# Refining an antibody against a cupin domain-containing protein

How can an antibody grip a surface that mixes nonpolar strands with loops rich in proline, aspartate and exposed backbone? It must cover the greasy patches while finding partners for the polar groups it buries. That is the problem posed by this site on a cupin domain-containing protein from Alphaproteobacteria.

Target: MKKISVPDRLSGIDPTGPDILGQFAVSGSAMVGLVHIPAGSTDHFWERHGDGDEILYVLEGRACFTALSEDGSPTVKDAAPGDLLILARNEAHQAHIQKDLRLIFITPQEGNEAWTDDPSVTPRH

Starting antibody Fv: VH: EVQLQQSGAELVRPGASVKLSCKASGYNFLLSSVHWVKQTPVHGLEWIGAIFIVIDDTVYNQKFKGKATLTADISSTTAYMELRSLTSEDSAVYFCISYAADKGAAYWGQGTTLTVSS VL: DIVMTQSPSSLAVSAGEKVTLSCKSSQSVYSWFYGAELLAWYQQKPGLSPTLLIYWASTRYSGVPDRFTGSGSGTDFTLTITSVQAEDLAVYYCKQSFIYTTFGGGTKLEIK

In silico complex, binder last:
């Protein structure tokens, strides 16, 4: 999981060329959308994207993202307005929403997997 | 085997504080959250709040802000709830509930009975 | 804050009767993220911890007898018990998990 502060990168940007924030790969199509995620609404939700990377750009709110390496080791990143996150293909992740989050997402259309740690909120397939 | 062992019954005086414990074993405590619930005959089950271990963050039901403080010790895999300025209204059974990401499951402690008596 | 209101607060019925318990939420508990109504029913027998009966408003948890049926959507939910048995003596709680967690006040079921 990678976090980039867009305001920080903009403050150093040179008009002679683009600042490439990163590269991502998707097998097939991806969805580009907007979402409003209420605080406390994703605390049991885990997901990963088998067909490619996911990009999130935070417009409003505050969240803490946990992503797991292949050995299960966690990486934690706080996200605030202006932060861009890149979640790698197959990287299991969870969002803990502290203030209602509004973001742009670019997510693989297919190959997505989700699970919960609470049977009372088990997702539909 | 997953176990969630709560501390024993407490008898305390009004105005005191008490610290209840919830010791976990058999799952990845770091990737878990621990929630606390109050049970009384009058109100039934009430959610107090939660601690999210790896991010070290707590969330409280507004009703219990200032009353309850949630902490955890990763090295002992133990979550704690401190209740301050106790009154008879704090007399209840308190449950901890751990949501274990590596198990995809929820586990309830056995409950701790708190009696606040003058 | 999502308020969960259960009714009745208590009832007593004879074994073999049908009962219907109501749970109403102050707002929708549907999550687009989970694709479901995040409404669960719990059973708590005397002296025991609560156990999950129904999730997603209408899906029985593993091992729950067919006589327990959850229904409803939006803000109005019901738990129906057909042919109540003596072991169904319990307090029944609804719980929303859409925004944090809120329990209803409970419905105490007694068997005459």
């Amino acid at each position: 999981m990678k976090k980039i502060s867009v305001p920080d990168r903009l403050s150093g940007i040179d008009p002679t060329g683009p600042d490439i924030l990163g590269q991502f790969a998707v097998s097939g199509s991806a969805m580009v959308g907007l979402v409003h995620i209420p605080a406390g609404s994703t605390d049991h939700f885990w997901e990963r994207h088998g067909d490619g990377d996911e990009i999130l750009y935070v417009l409003e709110g505050r969240a803490c993202f946990t992503a797991l390496s292949e050995d299960g080791s966690p990486t934690v990143k706080d996200a605030a307005p202006g932060d861009l996150l890149i979640l790698a293909r197959n990287e299991a992740h969870q969002a803990h929403i502290q203030k209602d989050l509004r973001l742009i997402f670019i997510t693989p259309q297919e190959g997505n997997e989700a699970w919960t740690d609470d049977p009372s909120v088990t997702p539909r397939h | 085997e997953v176990q969630l062992q709560q501390s024993g019954a407490e008898l305390v005086r009004p105005g005191a504080s008490v610290k209840l414990s919830c010791k976990a074993s058999g799952y990845n405590f770091l990737l878990s959250s621990v929630h606390w619930v109050k049970q009384t005959p009058v109100h039934g089950l009430e959610w107090i709040g939660a601690i999210f271990i790896v991010i070290d963050d707590t969330v409280y039901n507004q009703k219990f802000k200032g009353k309850a403080t949630l902490t955890a010790d990763i090295s002992s895999t133990t979550a704690y709830m401190e209740l301050r300025s106790l009154t008879s209204e704090d007399s209840a059974v308190y449950f901890c509930i751990s949501y274990a990401a590596d198990k995809g499951a929820a586990y309830w402690g056995q409950g701790t009975t708190l009696t606040v008596s003058s | 804050d999502i308020v969960m209101t259960q009714s009745p607060s208590s009832l007593a019925v004879s074994a073999g009767e049908k009962v219907t318990l109501s749970c109403k939420s102050s707002q929708s508990v549907y999550s687009w993220f989970y694709g479901a109504e995040l409404l669960a029913w719990y059973q708590q027998k005397p002296g025991l911890s609560p156990t999950l009966l129904i999730y997603w408003a209408s899906t029985r948890y593993s091992g729950v007898p067919d006589r327990f049926t959850g229904s409803g959507s939006g803000t109005d939910f019901t738990l129906t018990i057909t042919s109540v048995q003596a072991e169904d003596l319990a307090v029944y709680y609804c719980k929303q998990s859409f925004i944090y967690t809120t329990f209803g006040g409970g419905t105490k079921l007694e068997i005459k």

All structures and changes in binding here are computed, not measured. The prefixes H: and L: mark the antibody's heavy and light chains, each numbered sequentially, and unprefixed residues belong to the target. Each trial mutates the working design, meaning the best so far, and is compared with it.

## Trial 1

Once H:Phe52Trp/H:Tyr99Trp/L:Tyr100Ser is in the sequence, predicted affinity is far lower. In the starting design, H:Phe52 rests on Asp43 and His96, and H:Tyr99 on His44, Asp117 and Asp118. L:Tyr100 covers Ala39 and Gly40, with a main-chain hydrogen bond to the latter. The variant cannot be placed reliably on the target. Enlarging two fitted rings while removing a third may be too disruptive, but the blame cannot be divided.

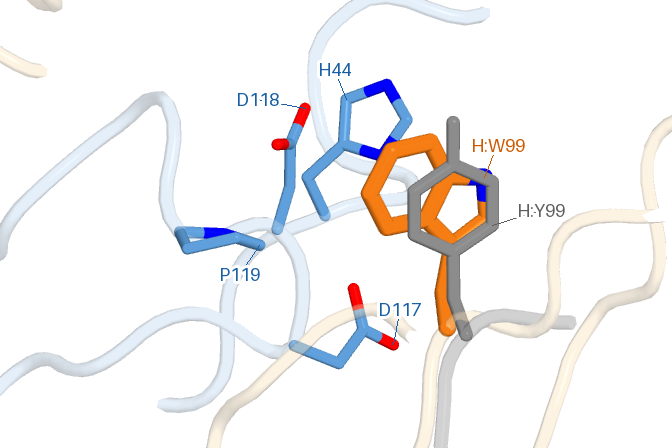
H:Tyr99Trp beside His44, Asp117 and Asp118, with the old side chain gray, the new one orange and the target blue. In every panel, a dashed line is a polar contact in that particular model; some don't hold up in repeat predictions, and the text doesn't count them.

## Trial 2

H:Ala101Val/L:Ile99Thr yields a binder predicted to be tighter. In CDR-H3, valine keeps alanine's contact with Trp46 and also reaches Asp117. In CDR-L3, threonine trades isoleucine's packing on Pro38 for a hydrogen bond to the Ala39 backbone, while neighboring L:Phe98 takes over Pro38. The loop thus seems to gain a polar link without leaving the proline bare. Both mutations are carried forward.

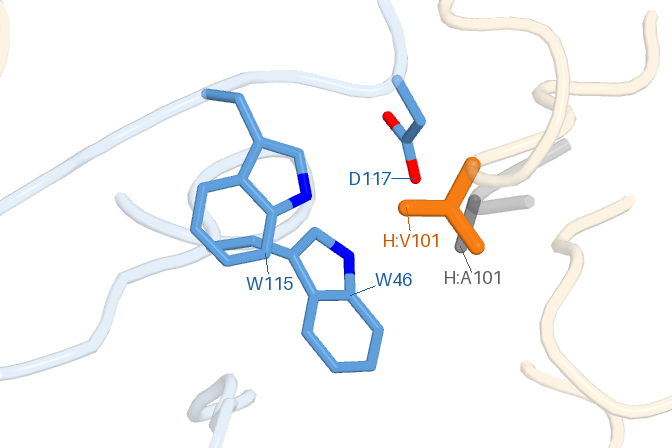
H:Ala101Val with Trp46, Trp115 and Asp117.

## Trial 3

Introduced into the working design, H:Phe52Leu/H:Ile55Met/H:Ala105Leu produces a large predicted loss in binding. Beforehand, H:Phe52 and H:Ile55 of CDR-H2 share His96, the isoleucine also covers Cys64 and Val76, and H:Ala105 grazes Asp117 and Pro119. Afterward, no trustworthy binding mode emerges. All three replacements are nonpolar, which suggests that shape matters as well as hydrophobicity.

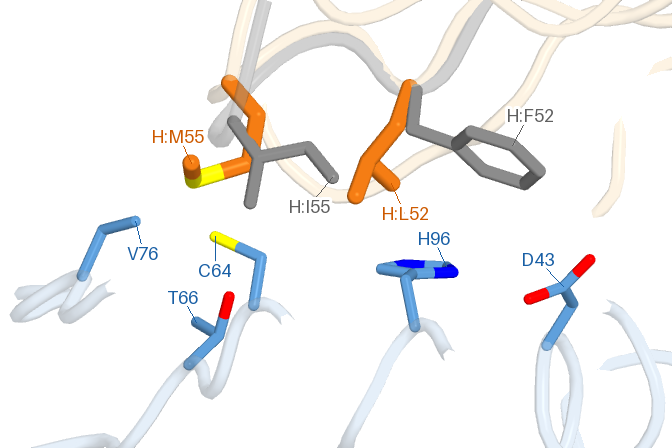
H:Ile55Met and H:Phe52Leu, overlaid on the earlier design's pose, near Asp43, Cys64, Val76 and His96.

## Trial 4

Computed affinity after L:Ala40Thr/L:Lys95Tyr stands below that of the working design. L:Lys95 forms a salt bridge with Asp118 and a hydrogen bond with Ser120, whereas the neutral tyrosine only brushes them. L:Thr40 sits more closely against Ser120 than alanine does, but L:Leu52 loses that contact. Leaving the aspartate without its positive partner is the likeliest cost.

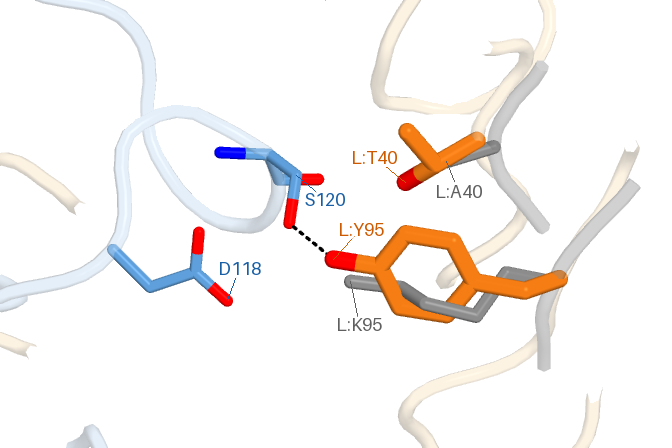
L:Lys95Tyr and L:Ala40Thr beside Asp118 and Ser120.

## Trial 5

Against the target, the H:Ile55Arg/L:Tyr34His form is predicted to perform worse than the working design. Arginine retains isoleucine's contacts and adds hydrogen bonds to Thr66 and Gln94. In CDR-L1, histidine still lies against Phe45 and Val121 but loses tyrosine's hydrogen bond to the Phe45 backbone. That loss, or the price of placing a charge on a largely nonpolar patch, may outweigh the new bonds.

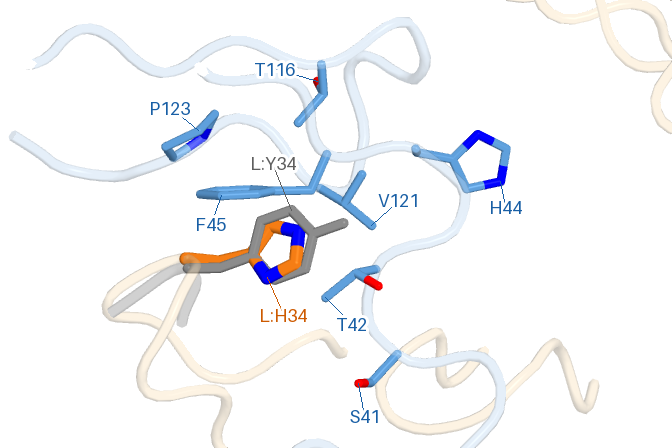
L:Tyr34His among His44, Phe45, Val121 and Pro123.

## Trial 6

With H:Ile55Thr/L:Tyr30Gln/L:Phe33Thr, binding is expected to decrease sharply. The model finds no convincing pose. L:Tyr30 has no stable target contact to lose, but H:Ile55 covers Cys64, Val76 and His96, and L:Phe33 lies on Thr42 and Phe45. Two small, polar threonines probably cannot replace that nonpolar surface.

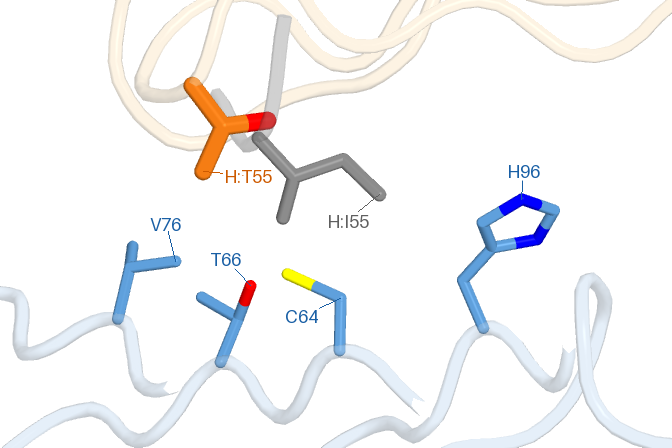
H:Ile55Thr with Cys64, Thr66, Val76 and His96.

## Trial 7

Once L:Trp32Leu/L:Tyr34Met is in the sequence, modelled affinity is much lower. Leucine gives up tryptophan's contact with Val35, and L:Phe33 slips off Thr42. Methionine touches Phe45, Val121 and Pro123 but makes neither of tyrosine's hydrogen bonds, to the backbones of Phe45 and Arg124. New contacts elsewhere, with Asp117 and Pro119, do not compensate. Both replacements of L:Tyr34 lose the Phe45 bond, hinting that it matters, although neither is tested alone.

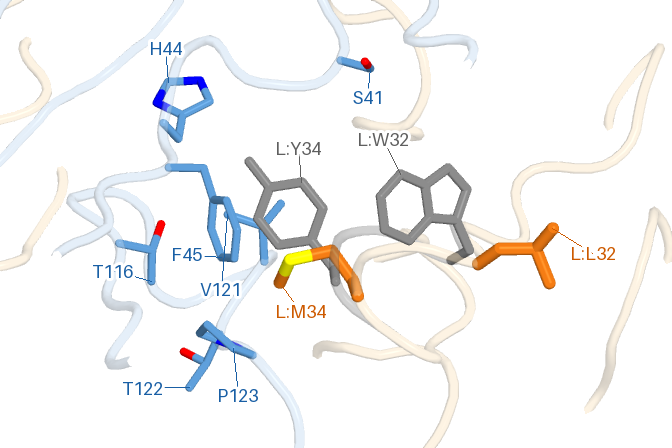
L:Tyr34Met and L:Trp32Leu near Phe45, Val121 and Pro123.

## Trial 8

L:Tyr61Glu/L:Tyr100Ala yields a far looser binder in the prediction. Alanine barely reaches Gly40, losing tyrosine's packing and main-chain hydrogen bond, and L:Phe98 leaves Pro38. Glutamate drops a faint contact with Pro119 and may bring unwelcome negative charge toward an acidic loop. H:Asp57 gains a hydrogen bond to His96, apparently too little to offset the loosening of CDR-L3.

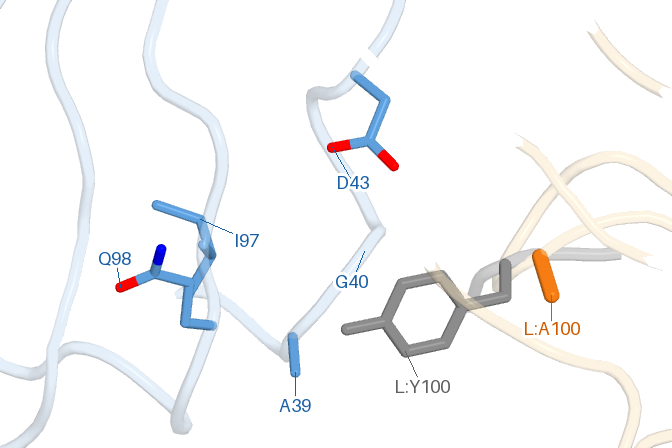
L:Tyr100Ala beside Ala39, Gly40 and Asp43.

## Trial 9

Introduced into the working design, H:Gly104Arg/L:Thr59Asn/L:Phe98Tyr produces a predicted gain in binding. Glycine only skims Thr116, Asp117 and Pro119, whereas arginine lies against Trp115. Its long, flat-ended side chain suits an aromatic face, making it the most plausible contributor. L:Tyr98 keeps the contact with Pro38, and position L:59 has no lasting target contact before or after. All three mutations join the working design.

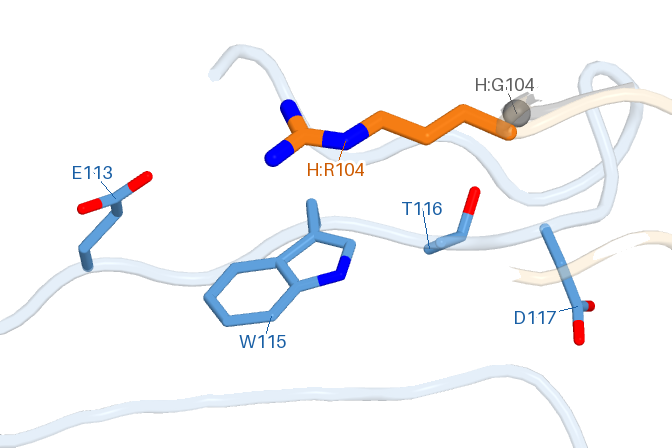
H:Gly104Arg with Glu113, Trp115 and Asp117.

## Trial 10

Predicted affinity after H:Ile55Val/L:Thr99Ile/L:Tyr100Gly stands about level with that of the working design, which is retained. Valine touches the same three residues as isoleucine. L:Ile99 exchanges the Ala39 hydrogen bond for packing on Pro38, which L:Tyr98 vacates. Glycine loses the ring's contacts but preserves the main-chain bond to Gly40, and H:Asp57 engages His96. These gains and losses appear to cancel.

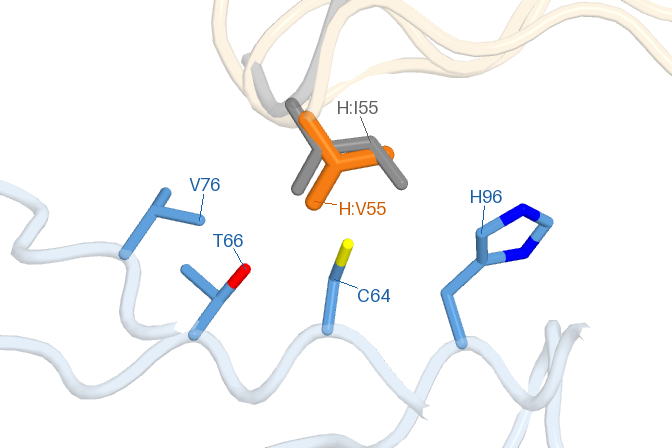
H:Ile55Val against Cys64, Val76 and His96.

## Trial 11

The L:Thr99Ile/L:Tyr100Gly form is predicted to perform worse than the working design. The exchange at Pro38 recurs, as does the H:Asp57 bond to His96, but now glycine loses the Gly40 bond too. Only position H:55 differs from the previous variant, so valine seems helpful in this background. Its own contacts, which match isoleucine's, do not explain why.

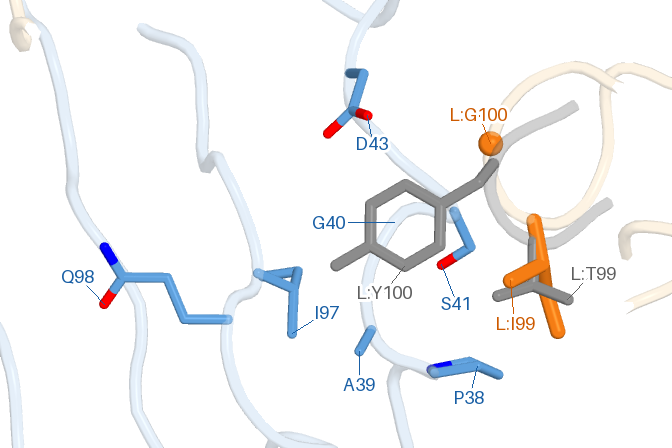
L:Tyr100Gly and L:Thr99Ile along Pro38, Ala39 and Gly40.

## Trial 12

With H:Val101Ala/H:Ala105Asn/L:Trp56Thr, binding is expected to increase. In CDR-L2, tryptophan spans Val121 to Arg124 and bonds to the Thr122 backbone. Threonine keeps only Val121 of these but forms a main-chain hydrogen bond with Ser120. H:Asn105 turns a glancing contact with Asp117 into another main-chain bond, while the restored H:Ala101 touches just Trp46.

Elsewhere, L:Phe33 reaches Val35, and L:Tyr34 gains packing and a hydrogen bond at His44. Removing a bulky ring may let the loops settle closer, though no mutation can be credited alone. All three are kept.

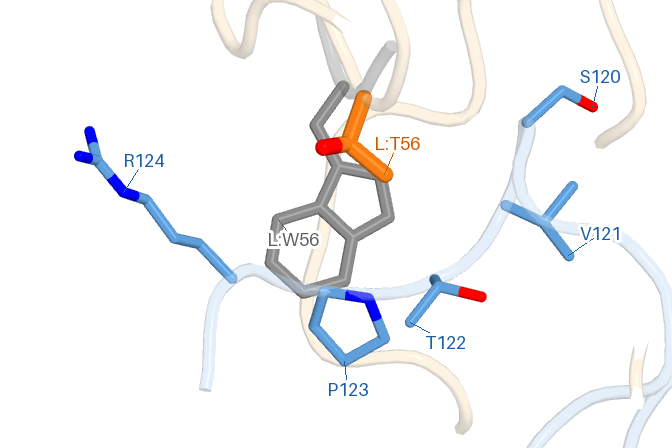
L:Trp56Thr beside the stretch from Ser120 to Arg124.

## Trial 13

Once H:Leu31Gly/H:Arg104Tyr/L:Ser97Asp is in the sequence, computed affinity is far lower. Glycine abandons leucine's contacts with Leu68 and Pro74. Tyrosine still meets Trp115 but lacks arginine's charge. Aspartate, replacing a serine that grazes Ser120 and Val121, presses on Val121 and lands close to Asp118. Charge repulsion and lost nonpolar packing are both plausible causes, and a regained bond from L:Thr99 to Ala39 does not make up for them.

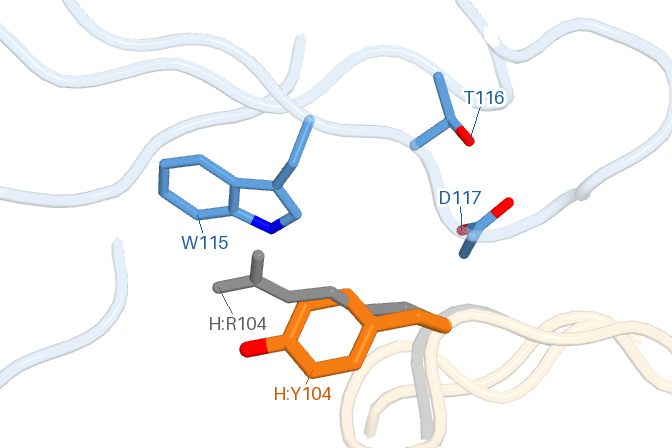
H:Arg104Tyr with Trp115, Thr116 and Asp117.

## Trial 14

L:Tyr55Leu/L:Tyr61Trp yields a binder predicted to be roughly equivalent to the working design. At framework position L:55, leucine keeps the contact with Ser120 but loses Thr122. Tryptophan rests on Pro119 just as tyrosine does, consistent with proline's liking for aromatic rings. This region appears tolerant, and the pair is not adopted.

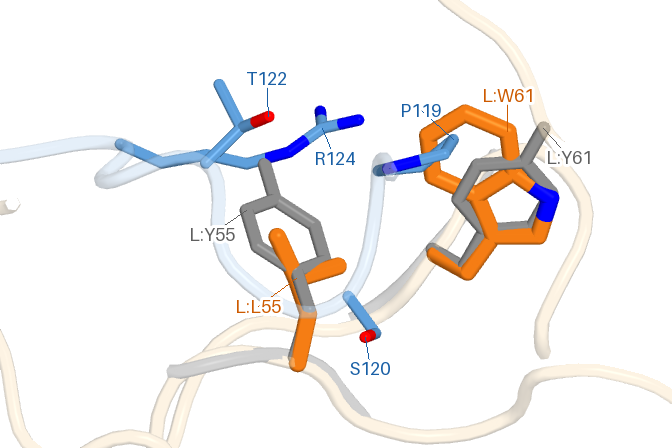
L:Tyr55Leu and L:Tyr61Trp near Pro119, Ser120 and Thr122.

## Trial 15

Introduced into the working design, H:Phe52Tyr/L:Trp32Phe/L:Phe33Leu produces essentially no net change in predicted binding. H:Tyr52 keeps the ring's packing and adds a hydrogen bond to Asp43. L:Leu33 holds Phe45 but releases Val35, Ile37 and Thr42. L:Phe32 picks up Val35, which the tryptophan by now no longer steadily touches. The exchanges seem to balance, and the working design stays.

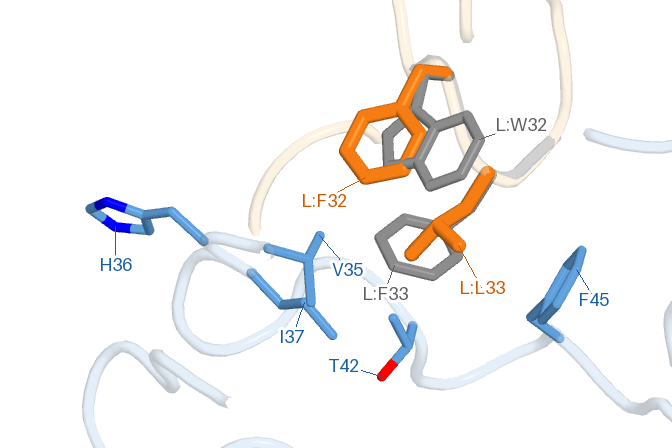
L:Phe33Leu and L:Trp32Phe near Val35, Ile37, Thr42 and Phe45.

## The final design

The best design comes from trial 12. It has a confidently modelled interface and is predicted to bind far better than the start. It carries H:Gly104Arg/H:Ala105Asn/L:Trp56Thr/L:Thr59Asn/L:Phe98Tyr/L:Ile99Thr, with L:Asn59 now touching Arg124.

Final sequence: VH: EVQLQQSGAELVRPGASVKLSCKASGYNFLLSSVHWVKQTPVHGLEWIGAIFIVIDDTVYNQKFKGKATLTADISSTTAYMELRSLTSEDSAVYFCISYAADKRNAYWGQGTTLTVSS VL: DIVMTQSPSSLAVSAGEKVTLSCKSSQSVYSWFYGAELLAWYQQKPGLSPTLLIYTASNRYSGVPDRFTGSGSGTDFTLTITSVQAEDLAVYYCKQSYTYTTFGGGTKLEIK

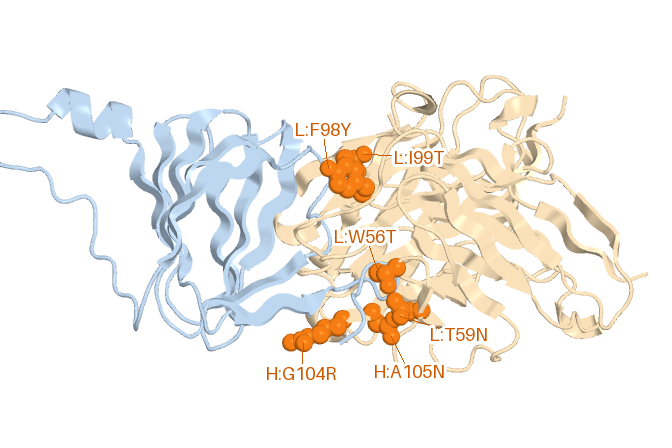
The final complex, with the target pale blue, the antibody pale orange and side chains that differ from the start as orange spheres.

## What this target wants

Because the mutations come in groups, preferences at single positions are inferences. On the strands, the predictions favor fitted nonpolar side chains: leucine at H:31 for Leu68 and Pro74, and isoleucine or perhaps valine at H:55 for Cys64, Val76 and His96.

Along the loop from Pro38 to His44 and the adjoining Phe45, they favor aromatic rings at H:52, H:99, L:33, L:98 and L:100, with tyrosine at L:34 supplying both packing and hydrogen bonds to the target's backbone.

Near the C-terminus, they favor lysine at L:95 for Asp118, arginine at H:104 against Trp115, and asparagine at H:105 with a compact threonine at L:56, both bonding through the main chain.

The predictions disfavor negative charge near Asp118, polar residues at H:55, and stripping several fitted side chains at once. An added hydrogen bond is not enough if it comes at the expense of contacts already in place.